Target, a TNase-like domain-containing protein from an unclassified Synechococcus: MLIAALASVLIASCYDGDTCTTSAGEKIRLACINTPEMRGKRADPVPAKAARDYLWSLVVGRQVSLRRITRDRYSRTVGELFLNGSNVQQQMVASGHAAIYWKYAHQCPWTR

Starting antibody Fv: VH: QVQLQESGPGLVKPSETLSLTCTVSGFSISENSLHWVRQAPGKGLEWLGVIYQGRSTEYNTPFTSRLTISVDTSKNQFSLKLSSVTAADTAVYYCARERWSYLDHWGQGTLVTVSS VL: EIVLTQSPDFQSVTPKEKVTITCRASQSVLIDLHWYQQKPDQSPKLLIKHASKLESGIPSRFSGSGSGTDFTLTINSLEAEDAATYYCQQSFNLPYTFGQGTKLEIK

In silico complex, binder last:
Amino acid sequence: MLIAALASVLIASCYDGDTCTTSAGEKIRLACINTPEMRGKRADPVPAKAARDYLWSLVVGRQVSLRRITRDRYSRTVGELFLNGSNVQQQMVASGHAAIYWKYAHQCPWTR
Amino acid sequence: QVQLQESGPGLVKPSETLSLTCTVSGFSISENSLHWVRQAPGKGLEWLGVIYQGRSTEYNTPFTSRLTISVDTSKNQFSLKLSSVTAADTAVYYCARERWSYLDHWGQGTLVTVSS
Amino acid sequence: EIVLTQSPDFQSVTPKEKVTITCRASQSVLIDLHWYQQKPDQSPKLLIKHASKLESGIPSRFSGSGSGTDFTLTINSLEAEDAATYYCQQSFNLPYTFGQGTKLEIK
Repeated sequence: MLIAALASVLIASCYDGDTCTTSAGEKIRLACINTPEMRGKRADPVPAKAARDYLWSLVVGRQVSLRRITRDRYSRTVGELFLNGSNVQQQMVASGHAAIYWKYAHQCPWTR
Repeated sequence: QVQLQESGPGLVKPSETLSLTCTVSGFSISENSLHWVRQAPGKGLEWLGVIYQGRSTEYNTPFTSRLTISVDTSKNQFSLKLSSVTAADTAVYYCARERWSYLDHWGQGTLVTVSS
Repeated sequence: EIVLTQSPDFQSVTPKEKVTITCRASQSVLIDLHWYQQKPDQSPKLLIKHASKLESGIPSRFSGSGSGTDFTLTINSLEAEDAATYYCQQSFNLPYTFGQGTKLEIK
């Protein structure tokens, strides 16, 4: 398991329950979770909006800790966000807004 | 199509372990969050815990030392064990499926009485 | 732990009347508040999800509103089969918690 250093970033907005943009323009895809789709063939807009609003209330306008893991095919940073020591991805699952993405769960120690 | 069904002994002696099984159909345990909720006679609903996708669990604080939720995916079942029971654990026990934070399907419930 | 307080605890109502049940959360739960109906000797049945969204198969006389701390379940024209106990439930934080329930009876 590779442990990356945490960075401090300011979250400017979130598009959905698993994707945010920092004030520096970096797109962050929250690691190890899936949330309902906002758009597309499998969209489920009611729970998708609920998940986005929950994440927004946790992180937007705040300085958060970011553990960068990798980049995906869409040039987003795949990473974990932490707020005051709490793992944001874990909070998304606990609130029922996200499910663990088991294909990539090995990237996230808390899923074990 | 989606169904959940609780089963297990209706009578358990104090200090022993309450053991229940929820058999599911119409969905995969490995793709869903599954909950246990109970209701003492004449009382309200109390959330006990959850198993996420057949793997990780979270328990309500009063039960962390006594409660175990586990799964047998080959049988489409997940189970509840509550150790060291007292009369206060007498309740109807429900299993339920979560869909994005709400409990959209519930089992019919099974009454467990803790009595000598 | 988030406490949900329902009002009233009991209500005796006449068919065709409008019924309003409230749920107050001890802290904001955004829209992560859901409503269930429980008839005698039955399991709870989901009515309203995410504060205001009607579950499939539920009659349109049921509606929900609110966000944050103050939520309302409304039955616009009560029918006899609506006699039941109604619960709100929050999913904003673990543990999931339920209101104490509101029992509706028919006069």

The site spans target helices bearing Val46, Pro47, Ala50, Tyr54 and Val93 to Ser95, and loops bearing Thr35, Pro36, Gly96 to Ile100 and Trp102. Binder residues are marked heavy or light and numbered sequentially along each chain; all others are the target's. Every structure and change in binding here is computed, and none has been checked by experiment.

## Trial 1

Heavy Ser56 grazes target Ile100. True or false: heavy Ser56 to Lys weakens binding.

Prediction: False, binding becomes far stronger, and the mutation is kept. The lysine lies against Ile100 and Thr111 and hydrogen-bonds to the Trp110 backbone, so its longer reach probably helps.

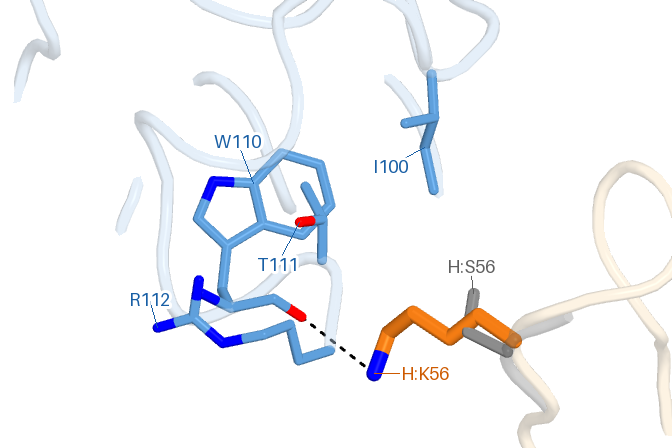
Heavy Ser56 to Lys, old side chain gray and new orange, with target Ile100, Trp110, Thr111 and Arg112 in blue. Throughout, dashed lines are the polar contacts of just the one model drawn; the text follows the consensus of the predictions, so the two can differ.

## Trial 2

Heavy Trp100 nestles among Thr35, Pro36, Pro47 and His97 to Ala99; light Leu94 touches Ala94; light Tyr96 skims Ala94 to Gly96. Should heavy Trp100 to Asn, light Leu94 to Phe and light Tyr96 to Ser give worse binding than the best design so far?

Prediction: Yes, far worse. No reliable pose emerges. Losing the broad tryptophan ring is a plausible cause, though the mutations cannot be separated.

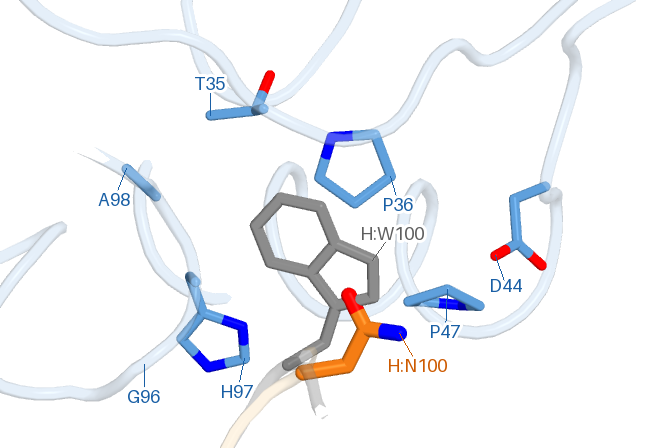
Heavy Trp100 to Asn, overlaid on the earlier pose, near target Pro36, Pro47 and His97.

## Trial 3

Light Leu30 touches Tyr54 and Ser57, light Asp32 hydrogen-bonds to His97, and heavy Trp100 sits as before. Would a variant with heavy Trp100 to Phe, light Leu30 to Val and light Asp32 to Ala bind less well?

Prediction: Yes, far less well. The pose is again uncertain; smaller side chains and the missing hydrogen-bonding group may all contribute.

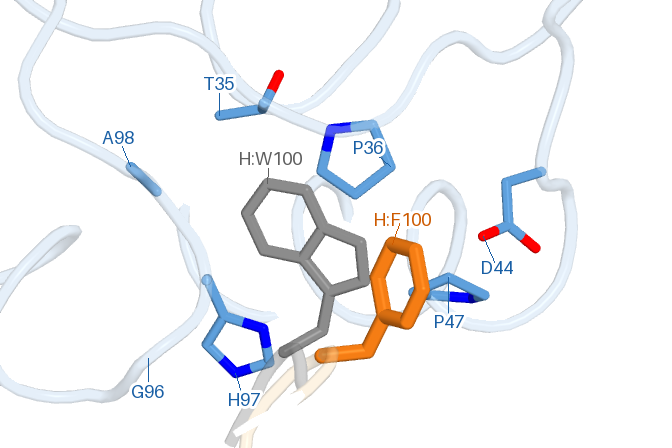
Heavy Trp100 to Phe, overlaid on the earlier pose, near target Pro36, Pro47 and His97.

## Trial 4

Heavy Ser30 makes no lasting target contact. Does heavy Ser30 to Thr tend to improve or spoil binding?

Prediction: It seems to do neither, and is not kept. Threonine also stays clear of the target, which probably explains the tie.

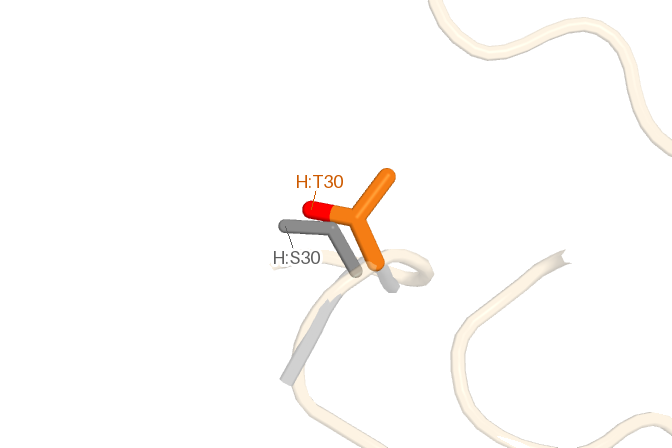
Heavy Ser30 to Thr, with no target residue close enough to draw.

## Trial 5

Light Phe92 rests on Tyr54 and hydrogen-bonds to it through its own backbone. How would light Phe92 to Val change engagement with the target?

Prediction: It weakens engagement. Valine keeps both contacts, but light His50 leaves Pro47. A flat ring may cover the tyrosine better than a short branch.

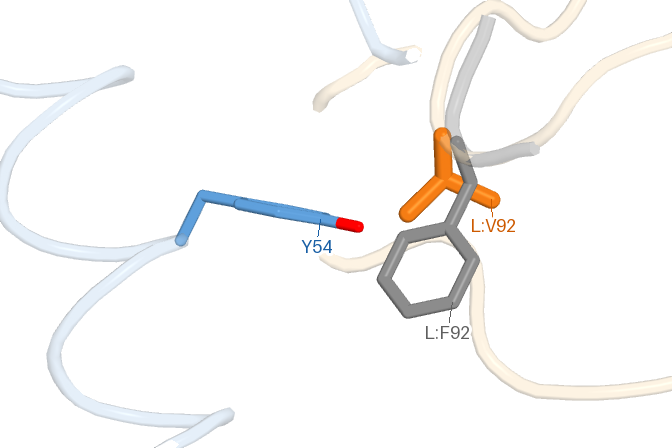
Light Phe92 to Val beside target Tyr54.

## Trial 6

Heavy Ser101 hydrogen-bonds to the Ser95 backbone and pairs backbone to backbone with Gly96. True or false: heavy Ser101 to Ile weakens binding.

Prediction: True, binding becomes far weaker. No dependable pose results. Isoleucine lacks the hydroxyl and may crowd the closely paired backbones.

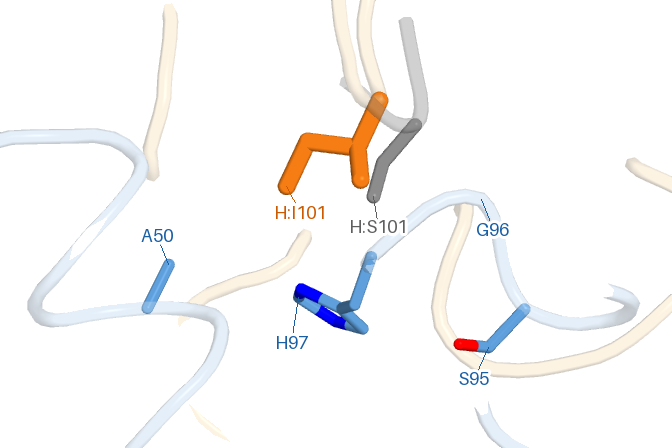
Heavy Ser101 to Ile with target Ala50, Ser95, Gly96 and His97.

## Trial 7

Heavy Ser30 has no steady partner, heavy Tyr52 touches Val93, and light Tyr96 skims Ala94 to Gly96. Should heavy Ser30 to Thr, heavy Tyr52 to Phe and light Tyr96 to Arg give worse binding?

Prediction: No, better, and all three are carried forward. The threonine brushes Trp102, the phenylalanine covers Val93 and Ala94, and the arginine hydrogen-bonds to the Ala94 backbone while touching Ser95. Heavy Ser101 gains a bond to Gly96, though heavy Lys56 loses its Trp110 bond and Thr111 contact. A closer fit along Val93 to Gly96 may explain the gain.

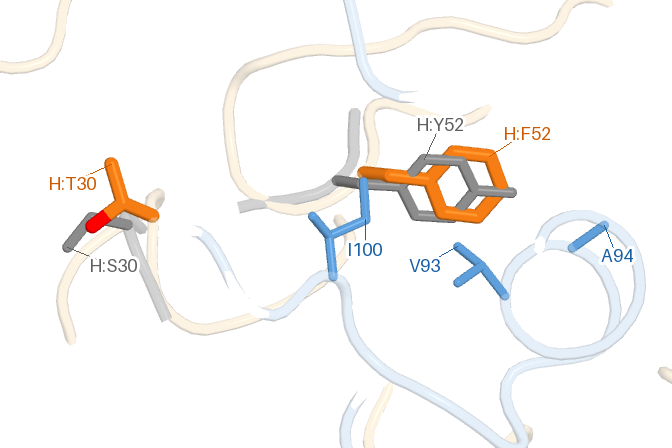
Heavy Tyr52 to Phe and heavy Ser30 to Thr with target Val93, Ala94 and Ile100.

## Trial 8

Heavy Glu98 grazes Ser95 and Gly96, heavy Trp100 spans the prolines and His97 to Ala99, and light Lys53 touches Val46. Would a variant with heavy Glu98 to Gly, heavy Trp100 to Phe and light Lys53 to Ala bind less well than the best design so far?

Prediction: Yes, far less well. The phenylalanine retains only Pro36 and Pro47, the glycine and alanine lose touch, and heavy Ser101 loses its hydrogen bonds. Together the mutations probably unseat this heavy-chain loop.

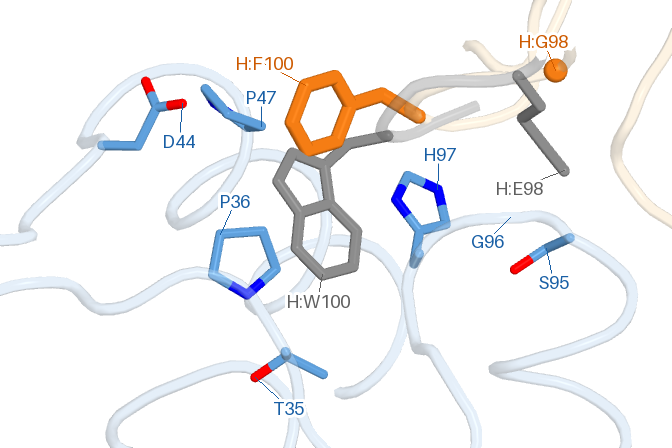
Heavy Trp100 to Phe and heavy Glu98 to Gly with target Pro36, Pro47 and Gly96.

## Trial 9

Heavy Arg55 touches Trp102, light Phe92 holds Tyr54, and light Arg96 contacts Ala94 and Ser95. Do heavy Arg55 to Asn, light Phe92 to His and light Arg96 to Lys tend to improve or spoil binding?

Prediction: They seem to do neither, and are not kept. Each retains its main partner. New hydrogen bonds, including the asparagine's to the Thr111 backbone, may offset the lost Tyr54 bond and Ser95 contact.

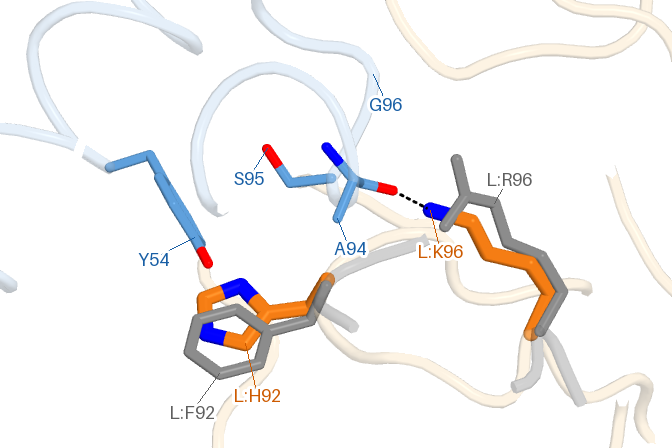
Light Arg96 to Lys and light Phe92 to His with target Tyr54, Ala94 and Ser95.

## Trial 10

Light Ile31 rests on Ala50, while light Leu94 and light Arg96 both contact Ala94. How would light Ile31 to Lys, light Leu94 to Val and light Arg96 to Tyr change engagement?

Prediction: They weaken it. Both Ala94 contacts survive, but packing against Ala50 and Ser95 is lost. One possible factor is that charged lysine suits nonpolar Ala50 poorly.

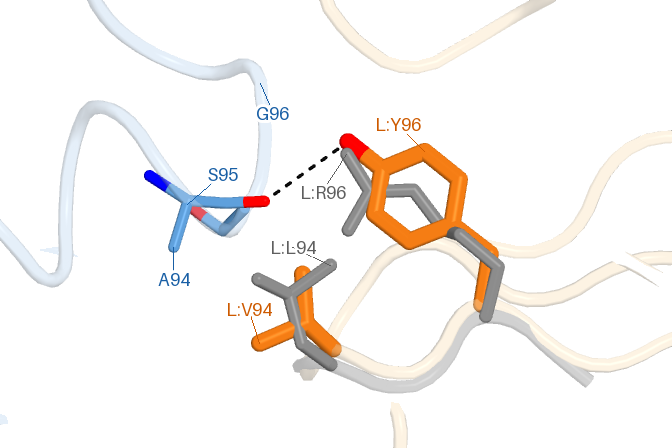
Light Arg96 to Tyr and light Leu94 to Val with target Ala94 to Gly96.

## Trial 11

Heavy Gln53 lies against Ala99, Ile100 and Trp102 and hydrogen-bonds to the Ile100 backbone. True or false: heavy Gln53 to Met weakens binding.

Prediction: True, binding becomes weaker. Methionine keeps the packing and its backbone bonds to Trp102, but the Ile100 bond disappears, suggesting that the amide matters.

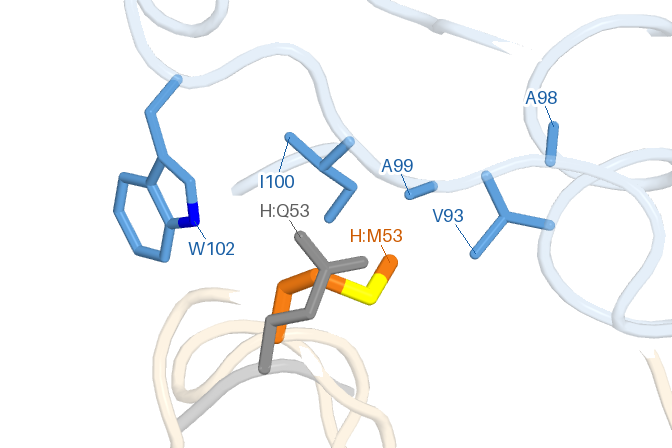
Heavy Gln53 to Met with target Ala99, Ile100 and Trp102.

## Trial 12

Heavy Gln53 again starts bonded to Ile100. Should heavy Gln53 to Ala give worse binding than the best design so far?

Prediction: Yes, worse. Alanine touches Ile100 and Trp102 but misses Ala99. Like methionine, it lacks the Ile100 bond, the likely common cause.

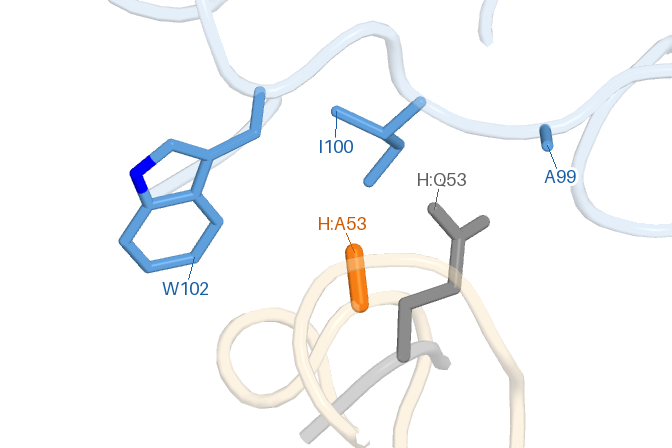
Heavy Gln53 to Ala with target Ala99, Ile100 and Trp102.

## Trial 13

Heavy Ser101 bonds to Ser95 and Gly96, and light Ile31 rests on Ala50. Would a variant with heavy Ser101 to Gln and light Ile31 to Val bind less well?

Prediction: Yes, less well. The glutamine adds a bond to His97 but drops one of two to Gly96, and the shorter valine scarcely reaches Ala50. Either loss could be responsible.

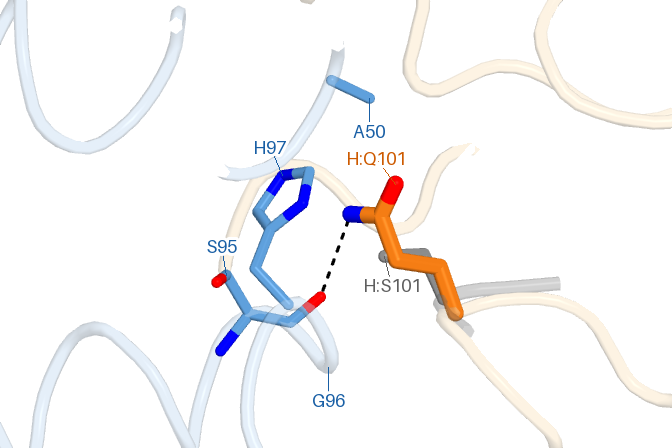
Heavy Ser101 to Gln with target Ala50, Ser95, Gly96 and His97.

## Trial 14

Heavy Trp100 fills its usual patch around the prolines, and light Leu30 touches Tyr54. Do heavy Trp100 to Tyr and light Leu30 to Ser tend to improve or spoil binding?

Prediction: They tend to spoil it. The tyrosine keeps both prolines and bonds to Asp44, but gives up Thr35 and His97 to Ala99; the serine loses Tyr54. One new bond apparently cannot repay the lost packing.

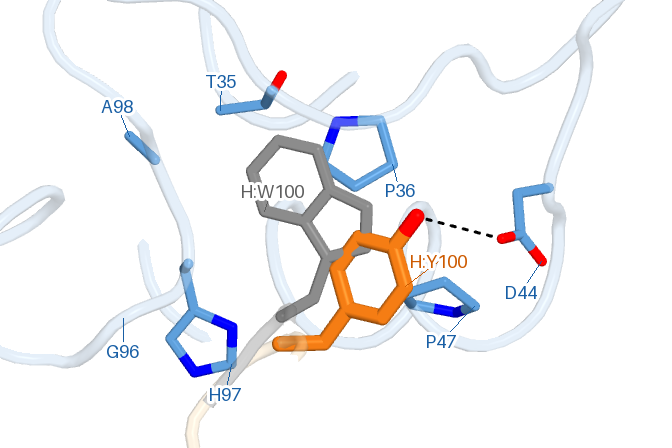
Heavy Trp100 to Tyr with target Pro36, Asp44, Pro47 and His97.

## Trial 15

Heavy Arg55 touches Trp102, and heavy Lys56 now only grazes Gln90 and Trp110. How would heavy Arg55 to Thr and heavy Lys56 to Arg change engagement?

Prediction: They strengthen it, and both are kept. Their own contacts are unchanged and do not explain the gain. It may come from heavy Thr30, which now packs against Trp102 and forms a backbone hydrogen bond to it, as heavy Gln53 withdraws from that residue.

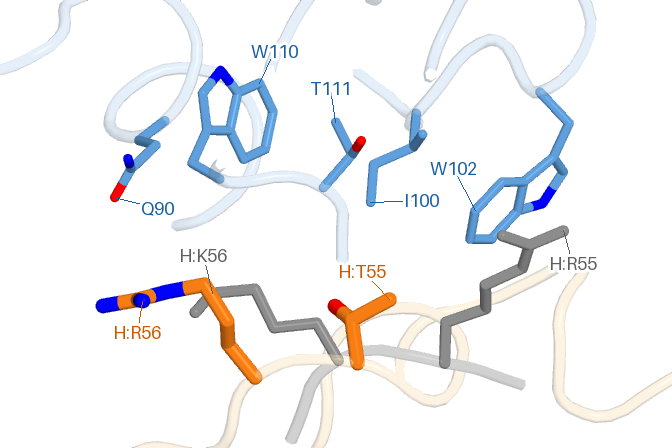
Heavy Arg55 to Thr and heavy Lys56 to Arg with target Gln90, Trp102 and Trp110.

## What the target wants

The best design overall: VH: QVQLQESGPGLVKPSETLSLTCTVSGFSITENSLHWVRQAPGKGLEWLGVIFQGTRTEYNTPFTSRLTISVDTSKNQFSLKLSSVTAADTAVYYCARERWSYLDHWGQGTLVTVSS VL: EIVLTQSPDFQSVTPKEKVTITCRASQSVLIDLHWYQQKPDQSPKLLIKHASKLESGIPSRFSGSGSGTDFTLTINSLEAEDAATYYCQQSFNLPRTFGQGTKLEIK

It carries heavy Thr30, Phe52, Thr55 and Arg56 and light Arg96, and is predicted to bind far better than the start.

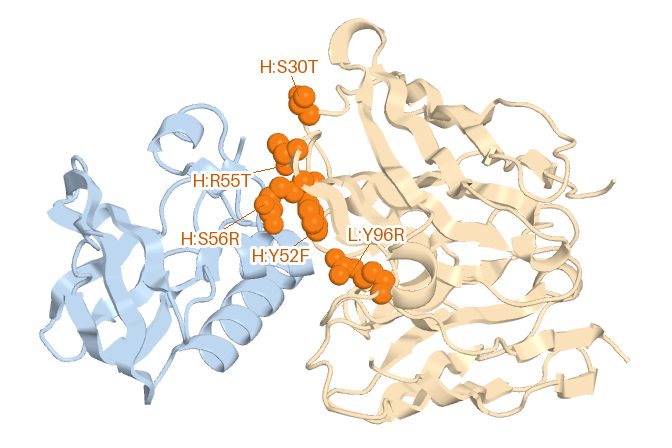
The final complex, target pale blue and binder pale orange, with side chains that differ from the start as orange spheres.

The predictions favor a broad tryptophan at heavy 100, bridging the target's prolines and His97 to Ala99. They also favor hydrogen bonds to target backbone, from a small serine at heavy 101 and a glutamine at heavy 53. Around this core, they prefer a long basic side chain at heavy 56 and a ring at light 92 against Tyr54.

Support for heavy Thr30, Phe52 and Thr55, for light Arg96, and for nonpolar light Leu30 and Ile31 comes only from combined mutations, as does the case for heavy Trp100. Even so, every variant with a smaller side chain at heavy 100 fares worse. The predictions also argue against isoleucine at heavy 101, valine at light 92 and removing the amide at heavy 53.